Engineer: The target is a flowering-plant (Mesangiospermae) protein annotated as "pentacotripeptide-repeat region of PRORP domain-containing protein", possibly just one domain of it. The site is a mostly helical patch near the end of the chain.

The target sequence is: YVQTGLLNLYARCEEVALARSVFDGMAEDKNLVAWSSMIGGYSRAGMVNEALDLFRDMQAAGVSPDEVTMVSVISACAKAGALDLGRWVHAFIDRKGIMVDLELSTALIDMYAKCGLIERARLVFDAMVERDTKAWSAMIVGLAMHGLAEDALGLFSRMLQLKVNVALMCL

The starting design, a 63-residue minibinder with three helices, is: MSLYEKFKNREALRRALRELVERGSITAERAREIDELFARFLRGEMTEEEFAKLQRMIEEILQ

Co-folded model of the target and the binder:
Amino acid sequence: YVQTGLLNLYARCEEVALARSVFDGMAEDKNLVAWSSMIGGYSRAGMVNEALDLFRDMQAAGVSPDEVTMVSVISACAKAGALDLGRWVHAFIDRKGIMVDLELSTALIDMYAKCGLIERARLVFDAMVERDTKAWSAMIVGLAMHGLAEDALGLFSRMLQLKVNVALMCL
Amino acid sequence: MSLYEKFKNREALRRALRELVERGSITAERAREIDELFARFLRGEMTEEEFAKLQRMIEEILQ
Repeated sequence: YVQTGLLNLYARCEEVALARSVFDGMAEDKNLVAWSSMIGGYSRAGMVNEALDLFRDMQAAGVSPDEVTMVSVISACAKAGALDLGRWVHAFIDRKGIMVDLELSTALIDMYAKCGLIERARLVFDAMVERDTKAWSAMIVGLAMHGLAEDALGLFSRMLQLKVNVALMCL
Repeated sequence: MSLYEKFKNREALRRALRELVERGSITAERAREIDELFARFLRGEMTEEEFAKLQRMIEEILQ
């Protein structure tokens, strides 16, 4: 338990080598939190191949990934611009029935936009039941970066209108 | 909204406005007015009248 806390601290502080030393030194079967923390550390550091290697190792060890793990893996794909891999991971999420919450949806939007498939990012956005500011931002940023200025402004206008309506309902 | 998100949103919206100015869809003066309203929105400093003004300006562009 102390080792898992130390691992998480090092991974979040971008001390990837220290995090990996703690991870490797864990004597018992590693739990989901240990795997997810280490994969997240690699992902934040932009070490895409290492994140994916560990993701494969996790499955070989019989530990099932959850939505938190998948956010890390998708984010790594986005940073690398690895479209084919990102599509495979998205299909894996669907096949395994992993819950696609707000955070994972936002990661998928960002991945598709950064990988050049803005229309796929839009499909993910449109399929969301509810959206937080991160989801709106990811989609608006993606549209603007793809030169879709009117679409970006239109989406921003929708966001403004929703915020006004929420304020009126609270009166 | 985090500082990072505020910065990324402002840059994305400024890029969109710059593109519209380059295409002649809006004037540089109109783009500056909209950008200032964006900044006030992101800081949480907008009045309801300013919300309505920004909404109308965007709707005119999108027509």

Analyst: All structures and binding outcomes here are computed predictions, not laboratory measurements. Each variant is made from and compared with the best design so far, called the template.

Engineer: Take A16→V with L62→H. Binder A16 in helix 1 rests on target A149, and L62 in helix 3 touches target E150. True or false: this variant is predicted to outperform the template.

Analyst: False, it would underperform by far, and no reliable binding pose emerges. Branched valine may crowd a spot that fits alanine, but either replacement could be responsible.

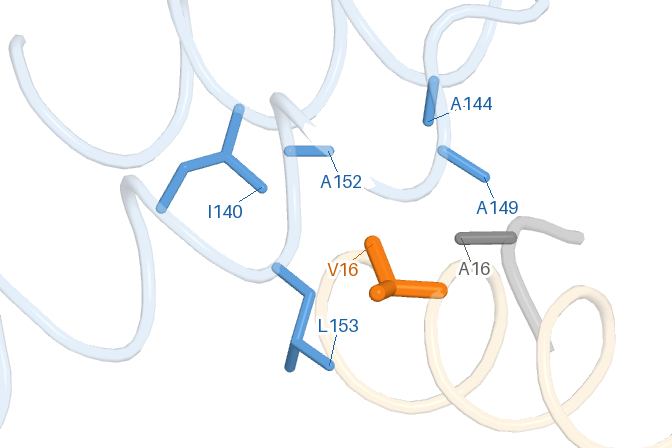
A16→V near target A144, A149 and L153, with the old side chain gray, the new one orange and target residues blue. Here and below, any dashes link polar atoms that lie close in one sampled model; only those that persist from model to model count as bonds in the text.

Engineer: Binder N9 in helix 1 lies against target S137 and hydrogen-bonds to it. Is N9→D predicted to give the target a stronger partner?

Analyst: No, a much weaker one, with no dependable placement. Aspartate keeps the size but trades the amide's hydrogen-bond donor for a negative charge, which this spot probably accommodates poorly.

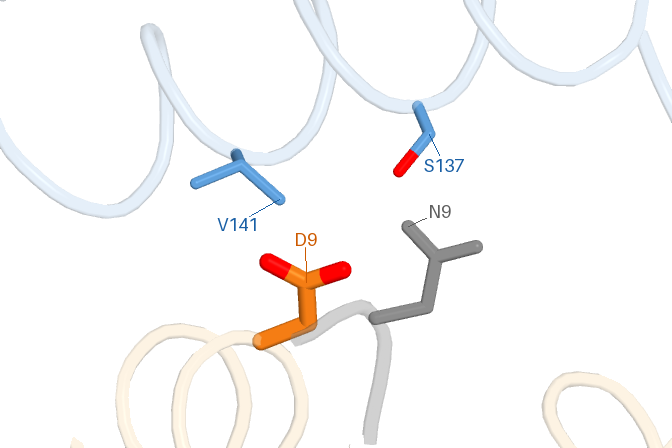
N9→D beside target S137 and V141.

Engineer: Binder Y4 in helix 1 and A52 in helix 3 have no steady contact with the target. Is Y4→E with A52→E likely to hurt the interaction?

Analyst: No, it should help, and this variant becomes the template. Neither glutamate makes steady contact, but binder K8 no longer sits near the like-charged target K114. Reduced repulsion may contribute, though neither replacement can be credited alone.

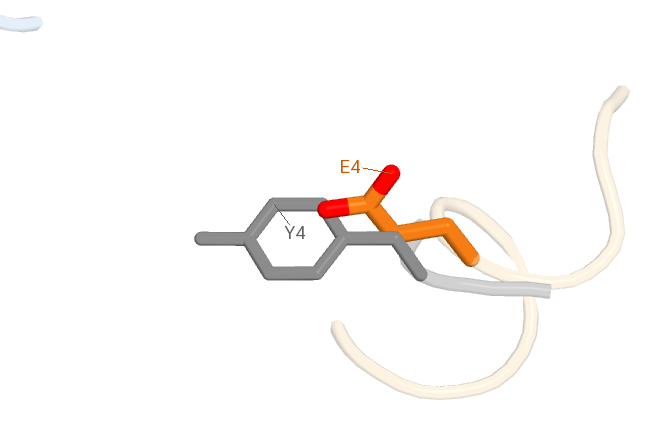
Y4→E, with no target residue close enough to draw.

Engineer: Binder E19 in helix 1 lies against target G147 and A149. Does E19→Q favour or disfavour predicted binding?

Analyst: It disfavours it. Glutamine keeps both contacts and adds a hydrogen bond to the backbone of target A144, while binder R15 and R23 gain contacts nearby. However, binder F38 loses target L153, and binder F41 loses target F156. That lost hydrophobic packing may outweigh the gains.

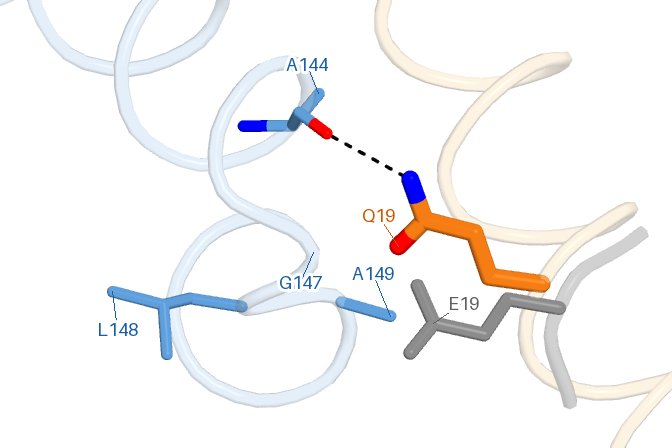
E19→Q near target A144, G147 and A149.

Engineer: Binder F38 in helix 2 presses against target L153 and F156. State whether F38→H is expected to be favourable or unfavourable for binding.

Analyst: Strongly unfavourable, and the prediction settles on no clear pose. The smaller, more polar histidine ring is probably a poor match for those hydrophobic side chains.

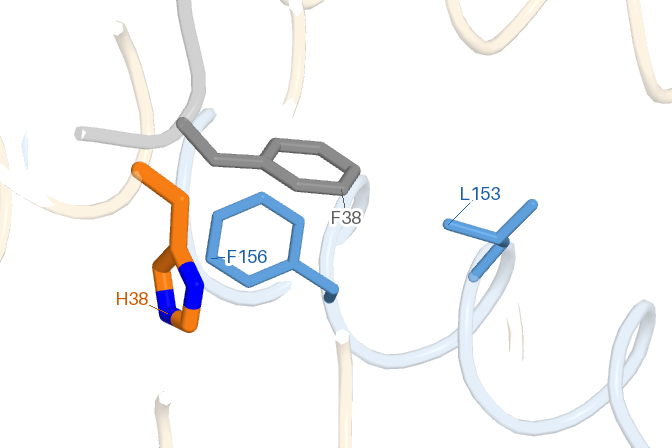
F38→H beside target L153 and F156.

Engineer: Consider N9→S with A16→V, where the old residues meet target S137 and A149 respectively. True or false: this variant is predicted to bind better than the template.

Analyst: False, it would do far worse, and its placement is uncertain. Serine may be too short to keep the hydrogen bond, or valine too bulky. Their effects cannot be separated.

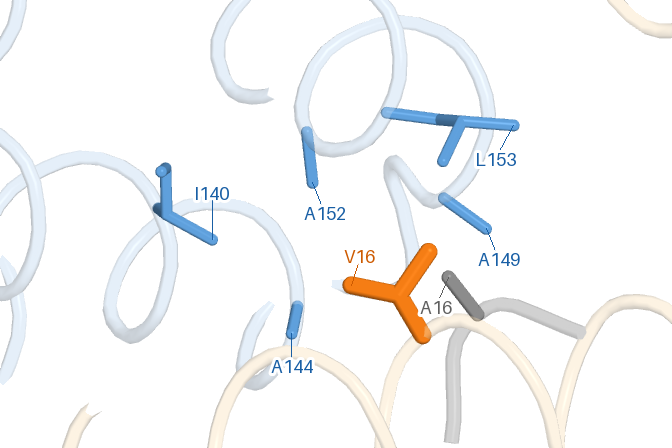
A16→V near target I140, A144, A149 and L153.

Engineer: In the template, binder F41 in helix 2 contacts target F156 and L160. Is F41→W expected to make a stronger partner?

Analyst: Yes, a stronger one, and it becomes the template. Tryptophan touches the same target residues. Elsewhere, binder L13 and L17 now reach target L153, while binder L54 leaves target L160. The larger ring may seat the helices better on this hydrophobic surface.

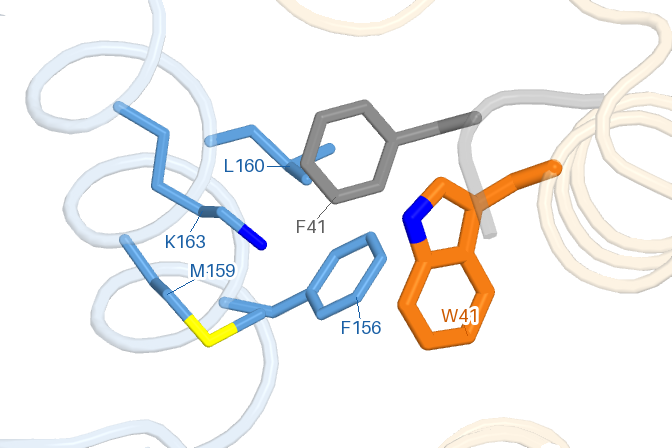
F41→W near target F156, M159, L160 and K163.

Engineer: Now take W41→V with L62→Q. Binder W41 covers target F156 and L160, and L62 touches target E150. Is the pair likely to hurt the interaction?

Analyst: Yes, it likely hurts it badly, leaving no trustworthy pose. Valine probably cannot fill the space of the ring, although the glutamine may also contribute.

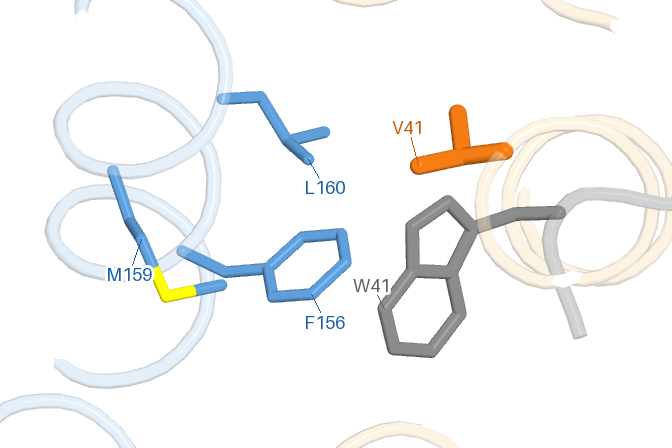
W41→V near target F156, M159 and L160.

Engineer: W41→L alone replaces that same ring over target F156 and L160. Does the prediction favour it or disfavour it?

Analyst: It disfavours it heavily. Leucine still touches both residues, and binder E5 gains contact with target K134, but binder Q55 loses its packing and backbone hydrogen bond at target S157. Being hydrophobic seems insufficient at position 41, where a broad aromatic surface probably matters.

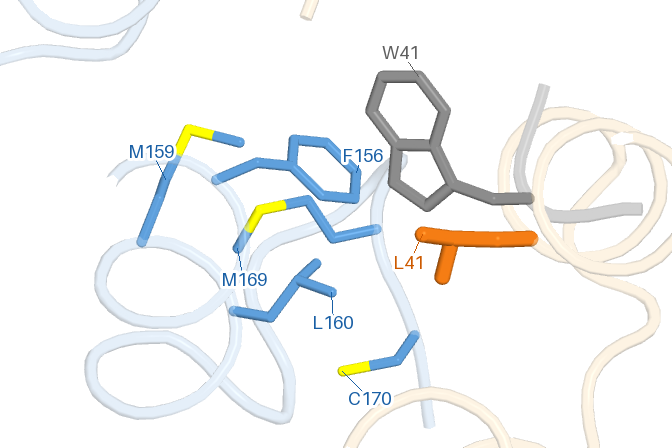
W41→L near target F156, M159 and L160.

Engineer: In helix 1, binder E19 meets target G147 and A149, and L20 meets target A149 and E150. State whether E19→I with L20→N is predicted to be favourable or unfavourable.

Analyst: Very unfavourable, with no convincing bound arrangement. Asparagine may give up leucine's packing, and branched isoleucine may fit poorly beside the target's loop. Either could account for the drop.

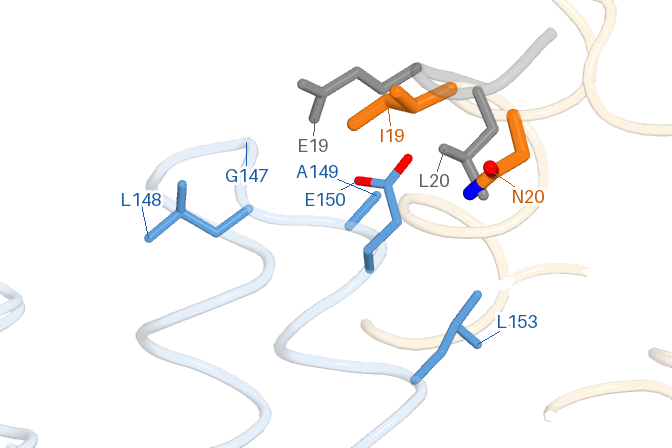
E19→I and L20→N near target G147, A149, E150 and L153.

Engineer: Binder M1, in the opening loop, touches target T133 and M159, and N9 hydrogen-bonds to target S137. True or false: M1→H with N9→H is predicted to outperform the template.

Analyst: False, it would fall far short, and the binder cannot be placed reliably. A histidine ring may not reproduce asparagine's hydrogen-bond geometry, though losing methionine could matter too.

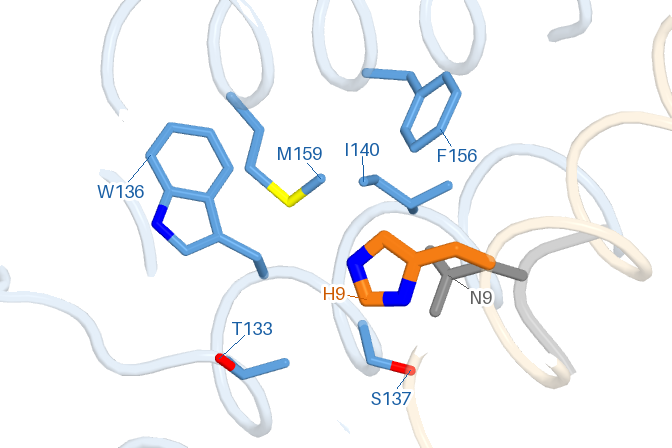
N9→H near target T133, S137, I140 and F156.

Engineer: In helix 1, binder A12 sits against target V141, and R15 against target M145. Is A12→I with R15→F expected to give the target a stronger partner?

Analyst: No, a far weaker one, without a well-defined pose. Both target residues are hydrophobic, but the branched and rigid replacements may keep the helix from lying close. Neither is assessed alone.

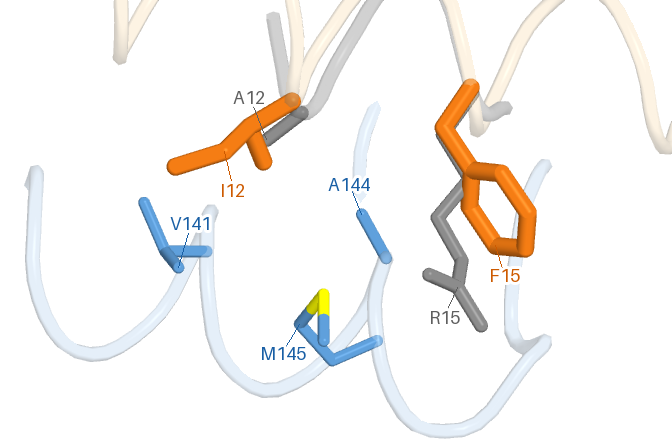
A12→I and R15→F near target V141, A144 and M145, with the variant laid onto the earlier design's pose.

Engineer: F38→V replaces the binder ring that lies on target L153 and F156. Is that likely to hurt the interaction?

Analyst: Yes, the predicted loss is large. Valine keeps target F156 but no longer reaches L153, and binder Q55 stops packing against target S157. New contacts from binder W41 to target M159 and binder L54 to target L160 do not compensate. Together with the histidine result, this suggests position 38 needs both size and hydrophobicity.

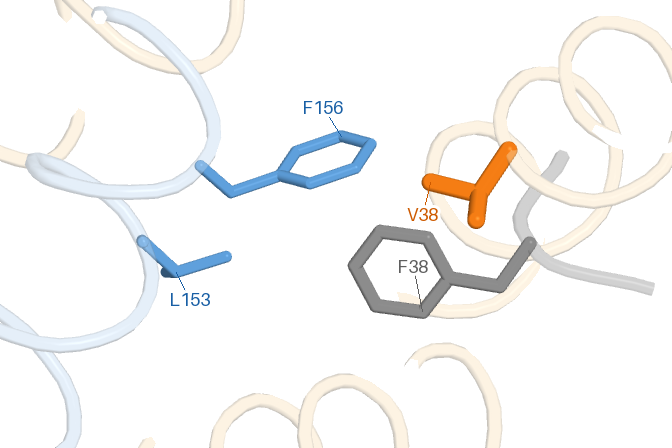
F38→V beside target L153 and F156.

Engineer: Binder L17 in helix 1 leans on target L153. Does L17→G favour or disfavour modelled binding?

Analyst: It disfavours it. Glycine makes no steady target contact, although binder E5 picks up target K134. The likely costs are the missing hydrophobic side chain and glycine's tendency to loosen a helix.

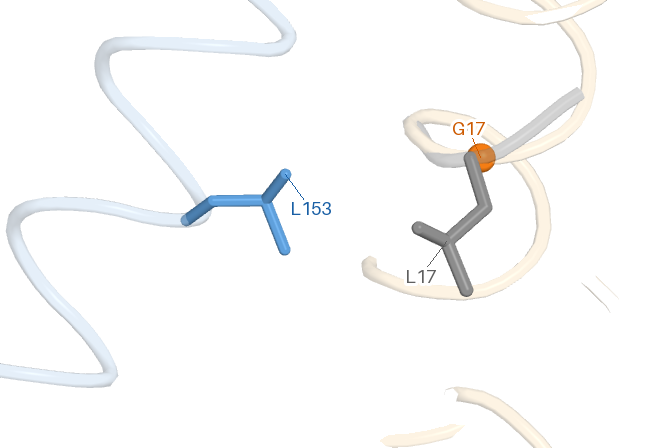
L17→G beside target L153.

Engineer: Binder W41 contacts target F156 and L160, and I58 in helix 3 contacts target L153 and S157. State whether W41→M with I58→Y is expected to be favourable or unfavourable.

Analyst: Unfavourable. The pose shifts, putting methionine against target S137, I140, F156 and M159, and tyrosine against target F156, S157 and L160. Binder M1 loses its contacts, and binder E5 trades its hydrogen bond to target T133 for a salt bridge with target K114. Tyrosine may partly stand in for the lost tryptophan, but the new arrangement seems to fit less well.

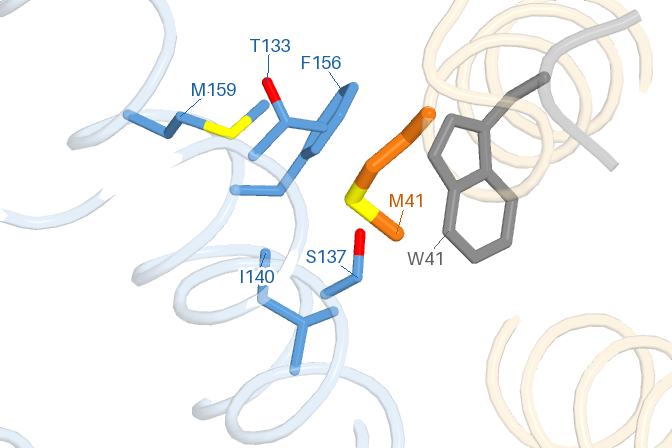
W41→M near target S137, I140, F156 and M159, with the old binder laid onto the new pose.

Engineer: Binder E5 in helix 1 hydrogen-bonds to target T133. True or false: E5→W is predicted to bind better than the template.

Analyst: False, it would underperform. Tryptophan hydrogen-bonds to the backbone of target T133 and lies against T133 and S137. Meanwhile, binder M1 loses target M159, and binder L13 loses target L153, so accommodating the ring may disturb packing elsewhere.

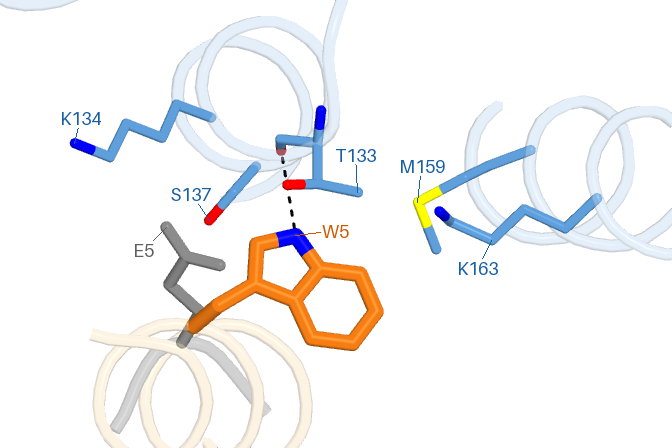
E5→W near target T133, K134, S137 and M159.

Engineer: Binder N9 pairs with target S137, and L20 rests on target A149 and E150. Is N9→E with L20→E predicted to make a stronger partner?

Analyst: No, a much weaker one, and no credible pose appears. A negative charge at position 9 may cause the same trouble as aspartate, while one at position 20 could repel target E150.

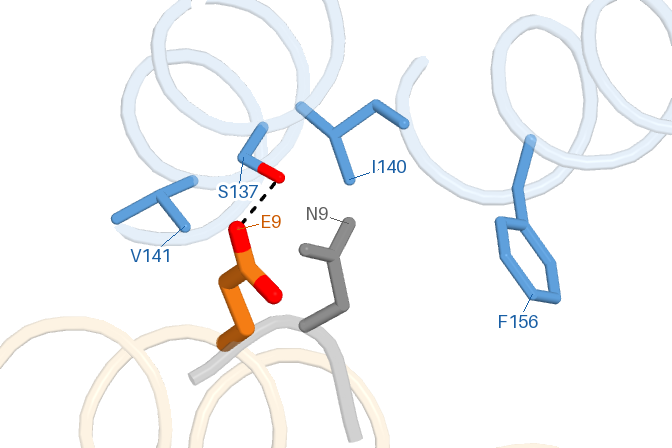
N9→E near target S137, I140, V141 and F156.

Engineer: In helix 3, binder F51 touches target L160 and V164, and I61 touches target L153. Is F51→W with I61→F likely to hurt the interaction?

Analyst: Yes, it likely hurts it greatly. Both positions keep their partners and tryptophan adds target K163, while binder E19 loses target A149. These contacts do not explain so large a drop.

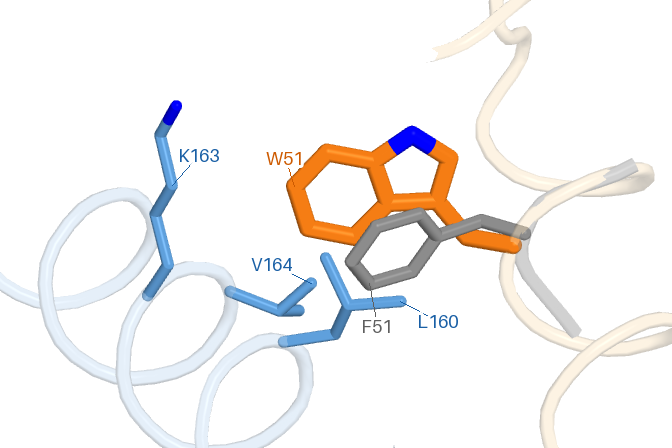
F51→W near target L160, K163 and V164.

Engineer: Which design is best overall?

Analyst: The one carrying Y4→E, A52→E and F41→W. It is predicted to bind far better than the starting design, and its interface is modelled with confidence.

Its sequence is: MSLEEKFKNREALRRALRELVERGSITAERAREIDELFARWLRGEMTEEEFEKLQRMIEEILQ

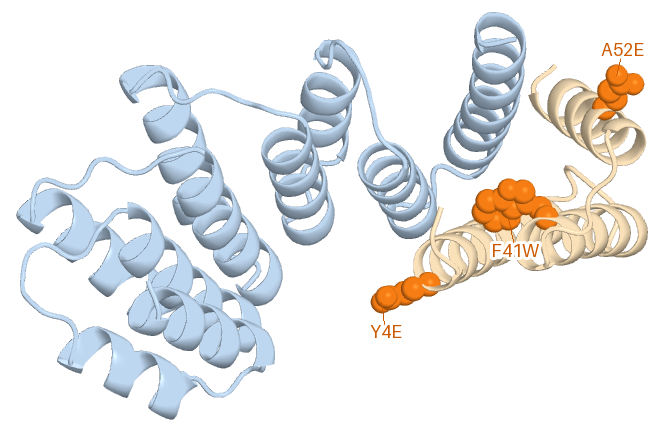
The final complex, with the target pale blue, the binder pale orange and side chains that differ from the start as orange spheres.

Engineer: What does this target want from a binder?

Analyst: The predictions favour hydrophobic cover over target L153, F156 and L160. Large aromatic residues suit the centre, with phenylalanine at binder position 38 and tryptophan at 41. Binder L13, L17, F51, I58 and I61 complete the patch, though only L17 among them is replaced on its own.

Around it, the favoured design keeps neutral amides at binder N9 and Q55 to hydrogen-bond with target S137 and S157, and binder R23 to form a salt bridge with target E150. It retains small alanines at binder positions 12 and 16, glutamate at 19, and leucines at 20 and 62. Glutamates at 4 and 52 help as a pair without steady target contact.

The predictions argue against shrinking the binder's rings at 38 or 41, putting a negative charge at 9, or using glycine at 17. Paired replacements suggest caution with extra bulk at 12, 16, 51 and 61, and with polar residues at 20 and 62. They also give little reason to chase a new contact at the edge, since glutamine at 19 and tryptophan at 5 each gain there, lose packing on the central hydrophobic patch, and are predicted to bind worse.